# How a three-helix minibinder meets a Gemmata carboxypeptidase regulatory-like domain

The target is the carboxypeptidase regulatory-like domain-containing protein from Gemmata.

Target sequence: MSTDIRLARALALALVPALAAGCTRGEGGHPTAGQVVWSGGQLGGHFVEVTRVDDLSVRGFGTIGPDGRFALERLVDGKTVPGLPPGEYQARLILTDEGDGQAKKPNVPARYLDQKTAGWRVTVPAPGDVTLTVAPK

Starting binder sequence: SVREKVEEIRKMVENIRELLREYRHTEEGRIKIRRLLEIAGMYLKEVREHATPEEARELEDMLDYLEEALRELRRAAQ

Co-folded model of the target and the binder:
């Protein structure tokens, strides 16, 4: 059966060690996407940040879209790369001033601006979309 | 550490400079550049909160560049 030989070669090529690159050493990244839900207004243009609880140097961030959706990315050598290393993460919102707009900053409860008080946990790999709910005031 | 985070921000600024030079004239390029600018600015402001005065000066220089890059991006969109 010649099919098994081709499959074996393809698998061997897929195993080319990325470890030699250094920047990809170790855990790799798992796609992690979700939605922020808040009845009090719009969070588009602001950010979600996650920080791994056992290693605060491991971070992810994602821009929140107009529909509240985000996809988490990490930094590798100054470039954004989709996905996160496995682990347990704490999350928070980061509110920004958007360009030249006059839009008021969202009146999000302050607890959600600090990963220690937000009460949000994200497990990676995630079983499905992550939902971050902002409680009403 | 703060020094390591400053180095990561510096790498992002270098990447933004290259993307502006090569891709600022396409809408897809401008969207990518703006996203990276937003991430770099967010990360810089967070790191600045924990920086020494000397580190804070370097971060402010980079923030000035990010603001200039955003203005250049807006001009390219017209």
């Amino acid at each position: 059966m010649s099919t098994d030989i081709r499959l074996a070669r393809a698998l061997a090529l897929a195993l080319v060690p990325a470890l030699a690159a250094g920047c990809t050493r170790g855990e790799g990244g798992h796609p992690t996407a979700g939605q922020v839900v808040w009845s009090g207004g719009q969070l588009g243009g602001h950010f979600v940040e996650v920080t791994r609880v056992d290693d605060l140097s491991v971070r992810g961030f994602g821009t929140i879209g107009p529909d509240g959706r985000f996809a988490l990315e990490r930094l590798v050598d100054g470039k954004t790369v989709p996905g996160l290393p496995p682990g347990e993460y704490q999350a928070r919102l980061i509110l920004t001033d958007e360009g030249d707009g006059q839009a008021k900053k969202p009146n999000v409860p302050a607890r959600y601006l600090d990963q220690k008080t937000a009460g949000w946990r994200v497990t990676v790999p995630a079983p499905g979309d992550v939902t971050l709910t902002v409680a009403p005031k | 550490s703060v020094r390591e985070k400053v180095e990561e921000i510096r790498k992002m600024v270098e990447n933004i400079r290259e993307l502006l030079r090569e891709y600022r004239h396409t809408e897809e390029g401008r969207i990518k550049i703006r996203r990276l600018l937003e991430i770099a600015g967010m990360y810089l402001k967070e790191v600045r909160e924990h920086a020494t005065p000397e580190e804070a000066r370097e971060l402010e220089d980079m923030l000035d560049y990010l603001e200039e890059a955003l203005r250049e991006l807006r001009r390219a969109a017209q």

Every structure and outcome below is computed, not measured, and the predicted effects on binding may be wrong.

## Helix 1 and helix 2 against the target's strands

Round 1 brings two swaps on the binder's helix 1, K5L and N15T. Predicted binding is unchanged, so the starting design remains the running best. K5 sits close to the target's R59, a pairing of like charges, and L5 makes no steady contact. N15 packs against target K79; T15 keeps that and adds a hydrogen bond to the backbone of G78. Removing a like-charge pair might be expected to help, but M42 also loses its packing on F61, which may offset any gain.

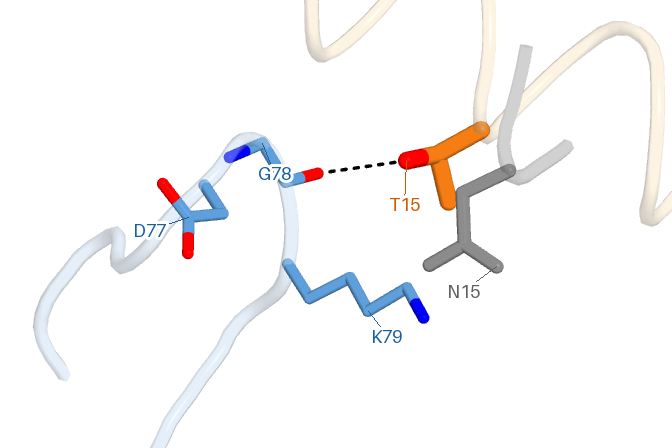
Close-up of N15T near target residues D77, G78 and K79, with the old side chain gray, the new one orange and the target blue. Throughout, dashed lines are the polar contacts of just the one model drawn; only those that persist from model to model count as bonds in the text.

Round 2 stays on helix 1 with M12S and N15E. Predicted binding is greatly reduced, and the running best stands. In the starting design, M12 packs on target L75 and G78, while N15 packs on K79. The model can't place the new pair reliably, so their contacts can't be read. A likely factor is that serine is too small and polar to replace methionine's greasy contact with L75, though the two swaps aren't separated.

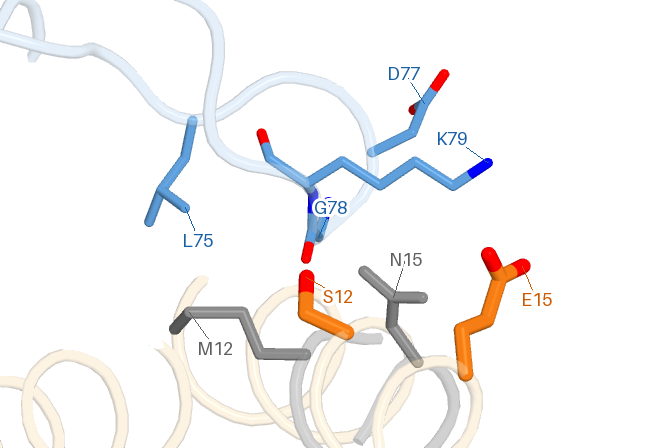
Close-up of M12S and N15E, with the variant laid onto the earlier design's pose, near target residues L75, D77, G78 and K79.

Round 3 pairs I39T on helix 2 with R74Q on helix 3. Predicted binding drops sharply, and the design is not carried forward. I39 packs on the target's F61, and R74 packs on G99. No trustworthy placement emerges for the new side chains. Threonine is more polar than isoleucine and so probably a poorer partner for an aromatic ring, but R74Q could share the blame.

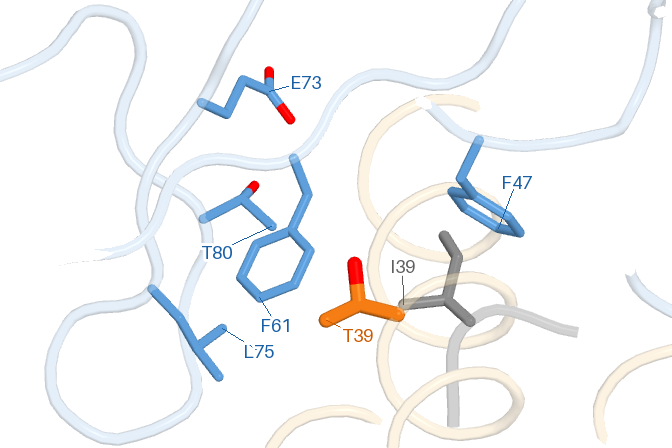
Close-up of I39T near target residues F47, F61, E73, L75 and T80.

Round 4 returns to position 39 with I39P, alongside L36R, both on helix 2. Predicted binding is again greatly reduced; the running best doesn't change. I39 is the residue resting on F61, while L36 only grazes target G78 and T80. The variant's binding pose is too uncertain to interpret. Proline tends to break helices, which is a plausible reason for the loss, though the added charge at 36 may matter too.

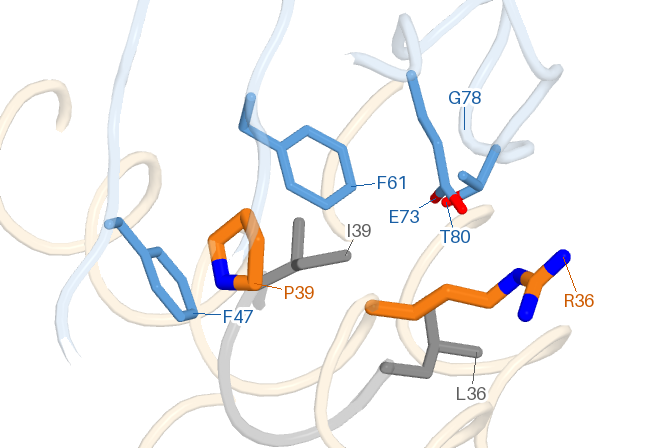
Close-up of L36R and I39P near target residues F47, F61, E73, G78 and T80.

Round 5 combines M12N on helix 1 with L36Y on helix 2. The result is another large predicted loss, and the running best is kept. M12 covers L75 and G78; L36 has only its light touch on G78 and T80. The new contacts can't be trusted. Asparagine, like the serine tried before it, is polar where methionine offers a hydrophobic surface to L75, so the loss may begin there, but the bulkier tyrosine is not ruled out.

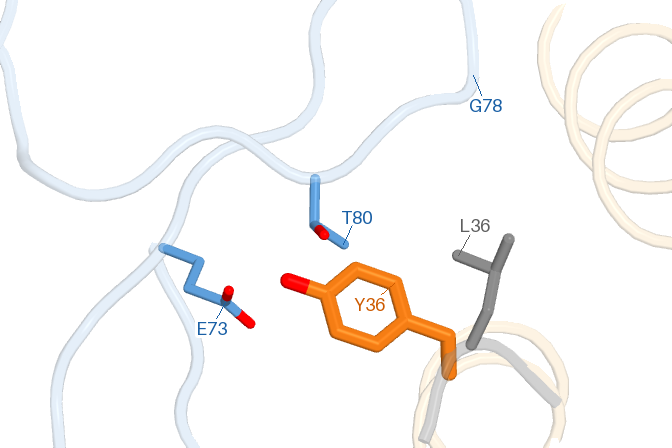
Close-up of L36Y, with the variant laid onto the earlier design's pose, near target residues E73, G78 and T80.

## Position 8 and the D77–G78 loop

Round 6 swaps E8L on helix 1 and Y43W on helix 2. Predicted binding is reduced, and the variant is dropped. E8's side chain hydrogen-bonds to the backbone of target D77 and G78, in a loop; Y43 packs on R59 and L75. The replacements have no dependable modelled position. Leucine can't make E8's hydrogen bonds, which may explain part of the loss, but the larger tryptophan changes a second contact at the same time.

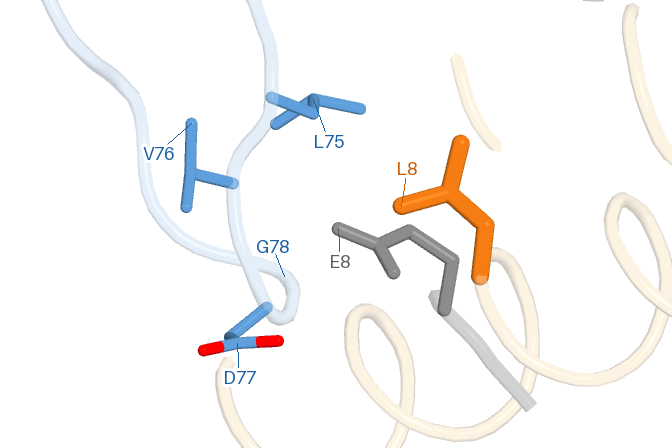
Close-up of E8L near target residues L75, V76, D77 and G78.

Round 7 tries E8N together with L36Q. Predicted binding is reduced, leaving the running best in place. Once more, the swap at 8 puts the hydrogen bonds to the D77–G78 loop at risk, and the one at 36 replaces a hydrophobic side chain with a polar one. The interface isn't modelled with enough certainty to show which contacts survive. Asparagine can still hydrogen-bond, but it is shorter than glutamate and may not reach as well.

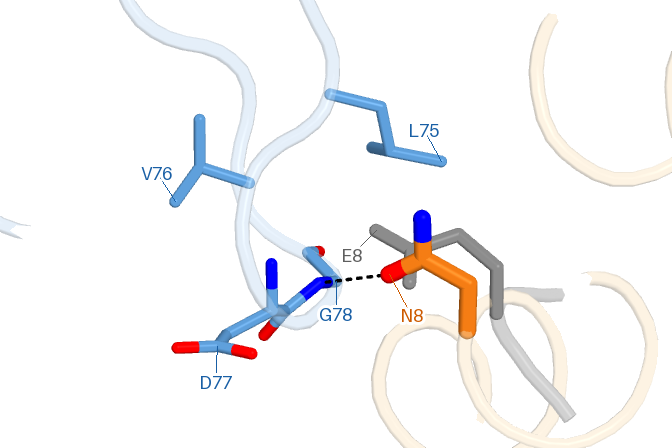
Close-up of E8N near target residues L75, V76, D77 and G78.

Round 8 makes two conservative swaps on helix 2, R35K and L36M. Predicted binding is unchanged, and the running best stays. R35 has only slight contact with target T63 and E73; K35 packs on F47 and forms a salt bridge with E73. M36 brushes G78 and T80 much as L36 did. On helix 3, R74 trades its packing on G99 for a salt bridge with E98. Keeping the charge at 35 and the hydrophobic character at 36 may be why so little changes.

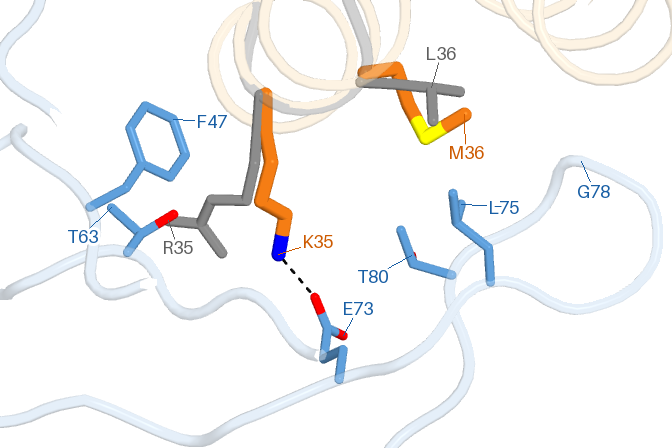
Close-up of R35K and L36M, with the old binder laid onto the new pose, near target residues F47, T63, E73, L75, G78 and T80.

Round 9 goes back to helix 1 with E8D and N15K. Predicted binding is reduced, and neither swap is kept. E8 holds the loop backbone at D77 and G78, and N15 lies against K79. The predicted complex is too unsure for the new contacts to be described. Aspartate keeps the negative charge but is shorter, while K15 brings a positive charge toward the target's own lysine. Either could contribute, and the round can't tell them apart.

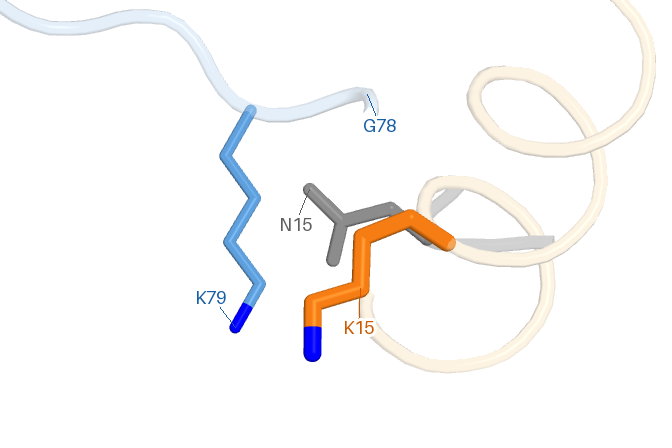
Close-up of N15K, with the variant laid onto the earlier design's pose, near target residues G78 and K79.

Round 10 joins E8K on helix 1 to M42L on helix 2. Predicted binding is reduced, so the starting design is still the running best. E8K reverses the charge of the residue that bonds to the D77–G78 loop, a reasonable suspect. M42 packs on target F47, F61 and I94, and leucine is also hydrophobic, so the cost of that swap is unclear. The modelled pose offers no reliable contacts to settle it.

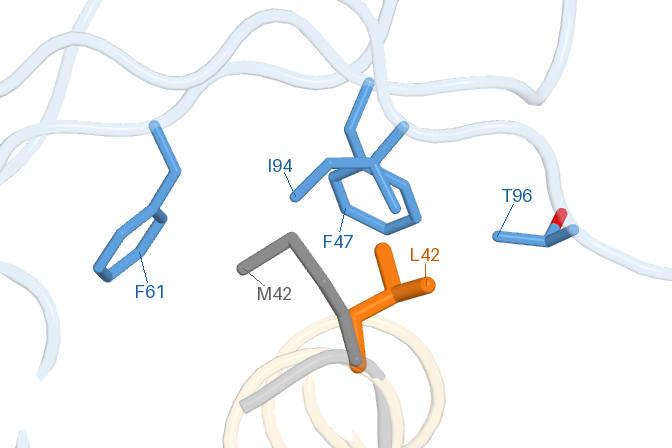
Close-up of M42L, with the variant laid onto the earlier design's pose, near target residues F47, F61, I94 and T96.

## The hydrophobic center of helix 2

Round 11 makes two swaps on helix 2, E38M and Y43F. Predicted binding is greatly improved, and this design becomes the running best. E38 packs on target F47; M38 packs on F47 and I94. Y43 lies against R59 and L75, and F43 keeps both while adding F61. The pose shifts too: R34 now hydrogen-bonds to the backbone of G45 and R35 packs on F47, while E46 loses its salt bridge with R92 and its like-charge closeness to E49. Replacing a charge and a hydroxyl with hydrophobic surface probably suits these greasy target residues, but the gain belongs to the pair.

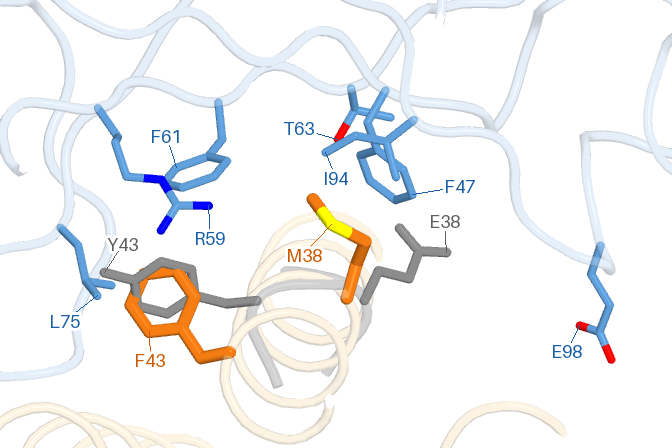
Close-up of E38M and Y43F near target residues F47, R59, F61, T63, L75, I94 and E98.

Round 12 builds on that design with M12I on helix 1 and H50N on helix 2. Predicted binding is improved, and both swaps are carried forward. I12 packs on target L75 and G78, just as M12 does, and position 50 has no steady target contact before or after. The pose shifts, yet the listed contacts don't explain the gain. What they do show is that isoleucine keeps the hydrophobic contact here.

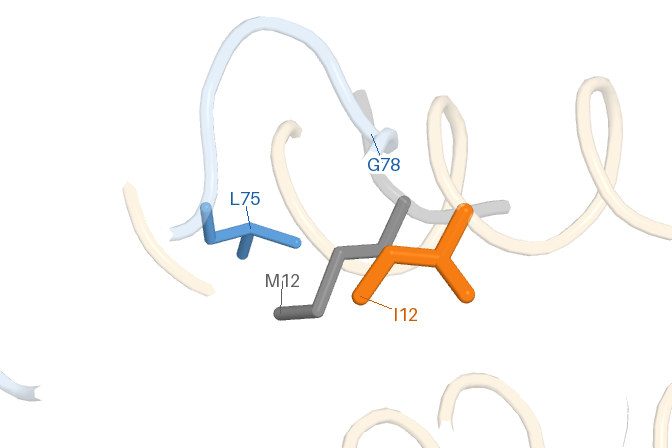
Close-up of M12I, with the old binder laid onto the new pose, near target residues L75 and G78.

## The rim: positions 11 and 34

Round 13 swaps K11N on helix 1 and Y65W on helix 3. Predicted binding is unchanged, and the running best holds. K11 packs on target D77 and forms a salt bridge with it; N11 keeps the packing but, being uncharged, loses the bridge. Position 65 makes no steady target contact either way. The salt bridge may therefore add little to predicted binding.

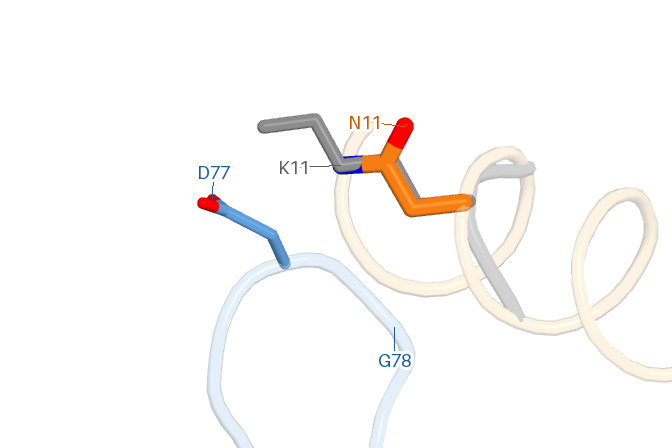
Close-up of K11N near target residues D77 and G78.

Round 14 pairs R24K, in a loop of the binder, with R34Y on helix 2. Predicted binding is greatly reduced, and the running best is retained. Position 24 has no steady target contact in either version. R34, however, hydrogen-bonds to the backbone of G45, and Y34 merely skims F47 and T96. The pose moves, costing I31 its packing on T63, M38 its packing on I94 and M42 its packing on E49. Losing the arginine's hydrogen bond is a likely part of the cost.

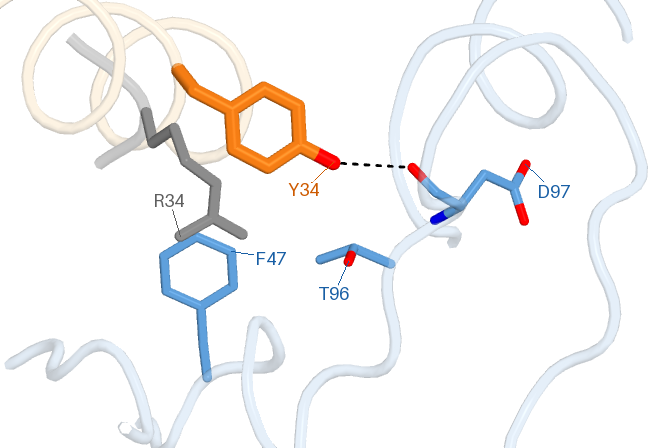
Close-up of R34Y, with the old binder laid onto the new pose, near target residues F47, T96 and D97.

Round 15 tests the same position with R34I, joined by E28I, also on helix 2. The predicted loss is again large, and the variant is set aside. Residue 28 stays clear of steady target contact throughout. I34 gives up the hydrogen bond to G45's backbone for a faint touch on F47, and the pose shifts. Isoleucine's side chain can't hydrogen-bond, which fits the loss.

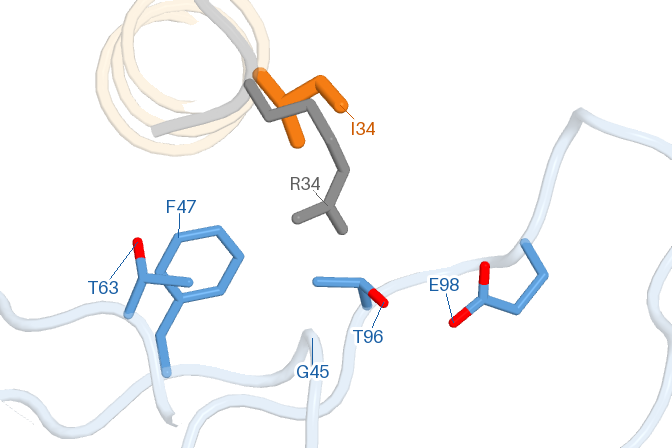
Close-up of R34I near target residues G45, F47, T63, T96 and E98.

Round 16 exchanges like for like: K11R on helix 1 and E68D on helix 3. Predicted binding is unchanged, and the running best stays put. R11 packs on target D77 and keeps the salt bridge, as expected from one positive side chain replacing another. Position 68 makes no steady target contact before or after.

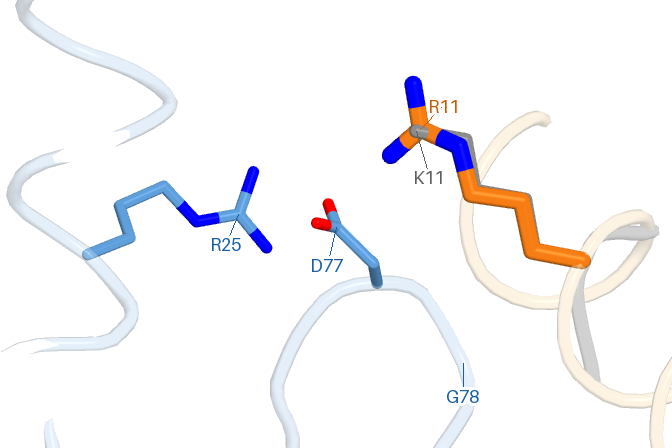
Close-up of K11R near target residues R25, D77 and G78.

## Helix 2 beside F47 and T80

Round 17 introduces V6A on helix 1 and M38Y on helix 2. Predicted binding is greatly reduced, and the running best is unchanged. Position 6 has no steady target contact. M38 packs on F47 and I94, whereas Y38 packs on F47 and T96. With the shifted pose, I12 loses L75, I31 loses T63 and M42 loses E49. Tyrosine's rigid, bulkier ring may fit less easily than methionine's flexible chain.

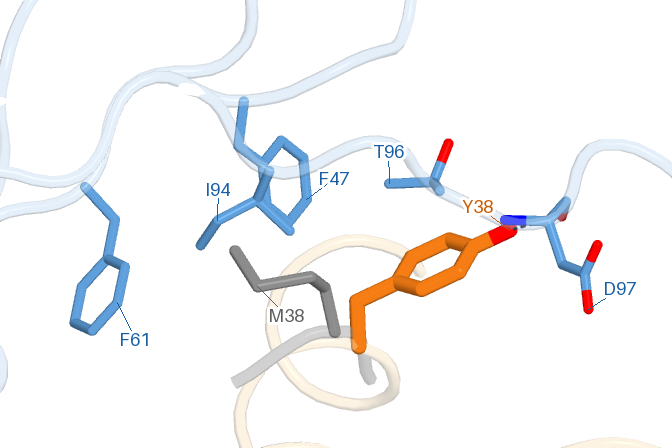
Close-up of M38Y near target residues F47, F61, I94, T96 and D97.

Round 18 revisits L36Y, now in the improved background, with Y65F on helix 3. Predicted binding is greatly reduced, and the swaps are not adopted. L36 lightly touches target L75, G78 and T80. Y36 gains far more: packing on K79 and T80, plus hydrogen bonds to T80's side chain and backbone. Yet the pose shifts, I31 loses its packing on T63, and R35 loses its hydrogen bond to T63. Tyrosine's bulk may win local contacts at the expense of the wider fit. Position 65 has no steady target contact.

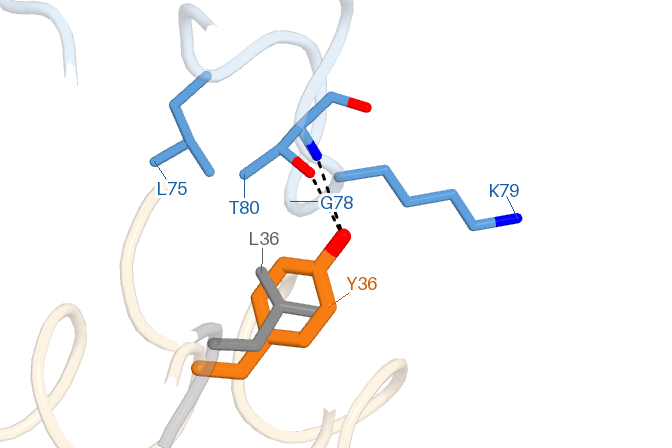
Close-up of L36Y near target residues L75, G78, K79 and T80.

Round 19 swaps R35L on helix 2 and A56R on helix 3. Predicted binding is improved, and the design becomes the running best. R35 packs on F47, hydrogen-bonds to T63 and T80, and forms a salt bridge with E73. L35 gives up those polar links and packs on F47 and T80. Nearby, K32 picks up a salt bridge with E73 and a hydrogen bond to T80, which may compensate. Position 56 makes no steady target contact, so its share is unclear.

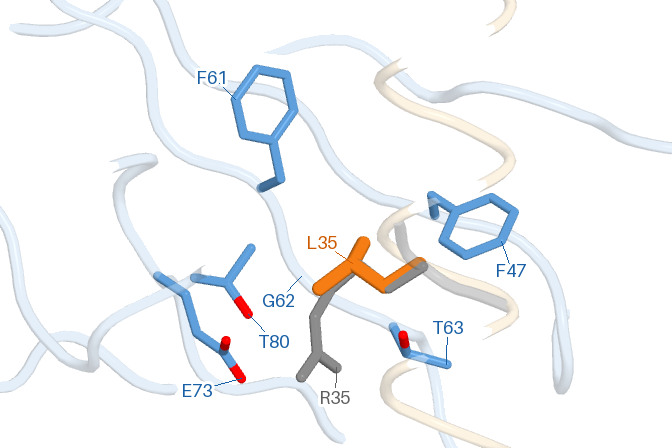
Close-up of R35L near target residues F47, F61, G62, T63, E73 and T80.

This last design is the overall best, with a large predicted improvement over the start. It carries M12I, R35L, E38M, Y43F, H50N and A56R.

Final binder sequence: SVREKVEEIRKIVENIRELLREYRHTEEGRIKIRLLLMIAGMFLKEVRENATPEERRELEDMLDYLEEALRELRRAAQ

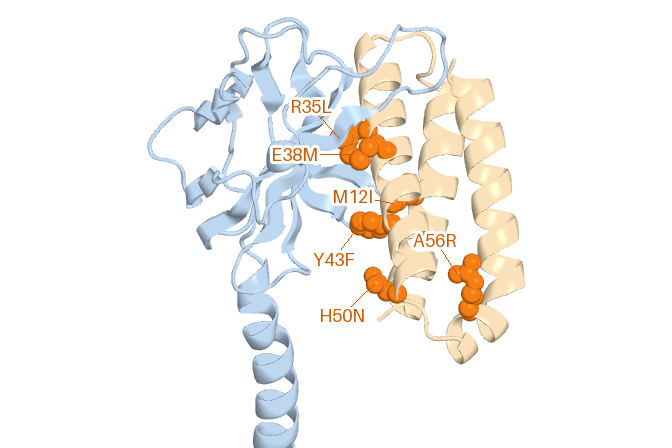
The whole final complex, with the target pale blue, the binder pale orange and the side chains that differ from the start shown as orange spheres.

## What this target wants from a binder

The predictions favor a hydrophobic stripe along helix 2, facing the target's F47, F61, L75 and I94. Methionine at 38 and phenylalanine at 43 arrive together in the largest gain, and tyrosine at 38 looks unfavorable. Isoleucine at 39 is best left alone: threonine and proline both accompany large losses. Leucine at 35 works on F47 and T80 when K32 can answer E73.

On helix 1, position 12 calls for a hydrophobic side chain against L75 and G78. Isoleucine accompanies a gain, serine and asparagine large losses. Glutamate at 8 is the safer choice, since every replacement tried coincides with a loss, though always beside a second swap. Position 11 is tolerant.

At the rim, arginine at 34 should be kept for its hydrogen bond to G45's backbone. At 36, a modest hydrophobic residue such as leucine or methionine is favored; tyrosine does badly in both backgrounds, even when it gains contacts. The broader caution is to avoid polar swaps in the hydrophobic stripe and bulky ones that shift the pose, and to judge a swap by the whole interface, not by its own new contacts.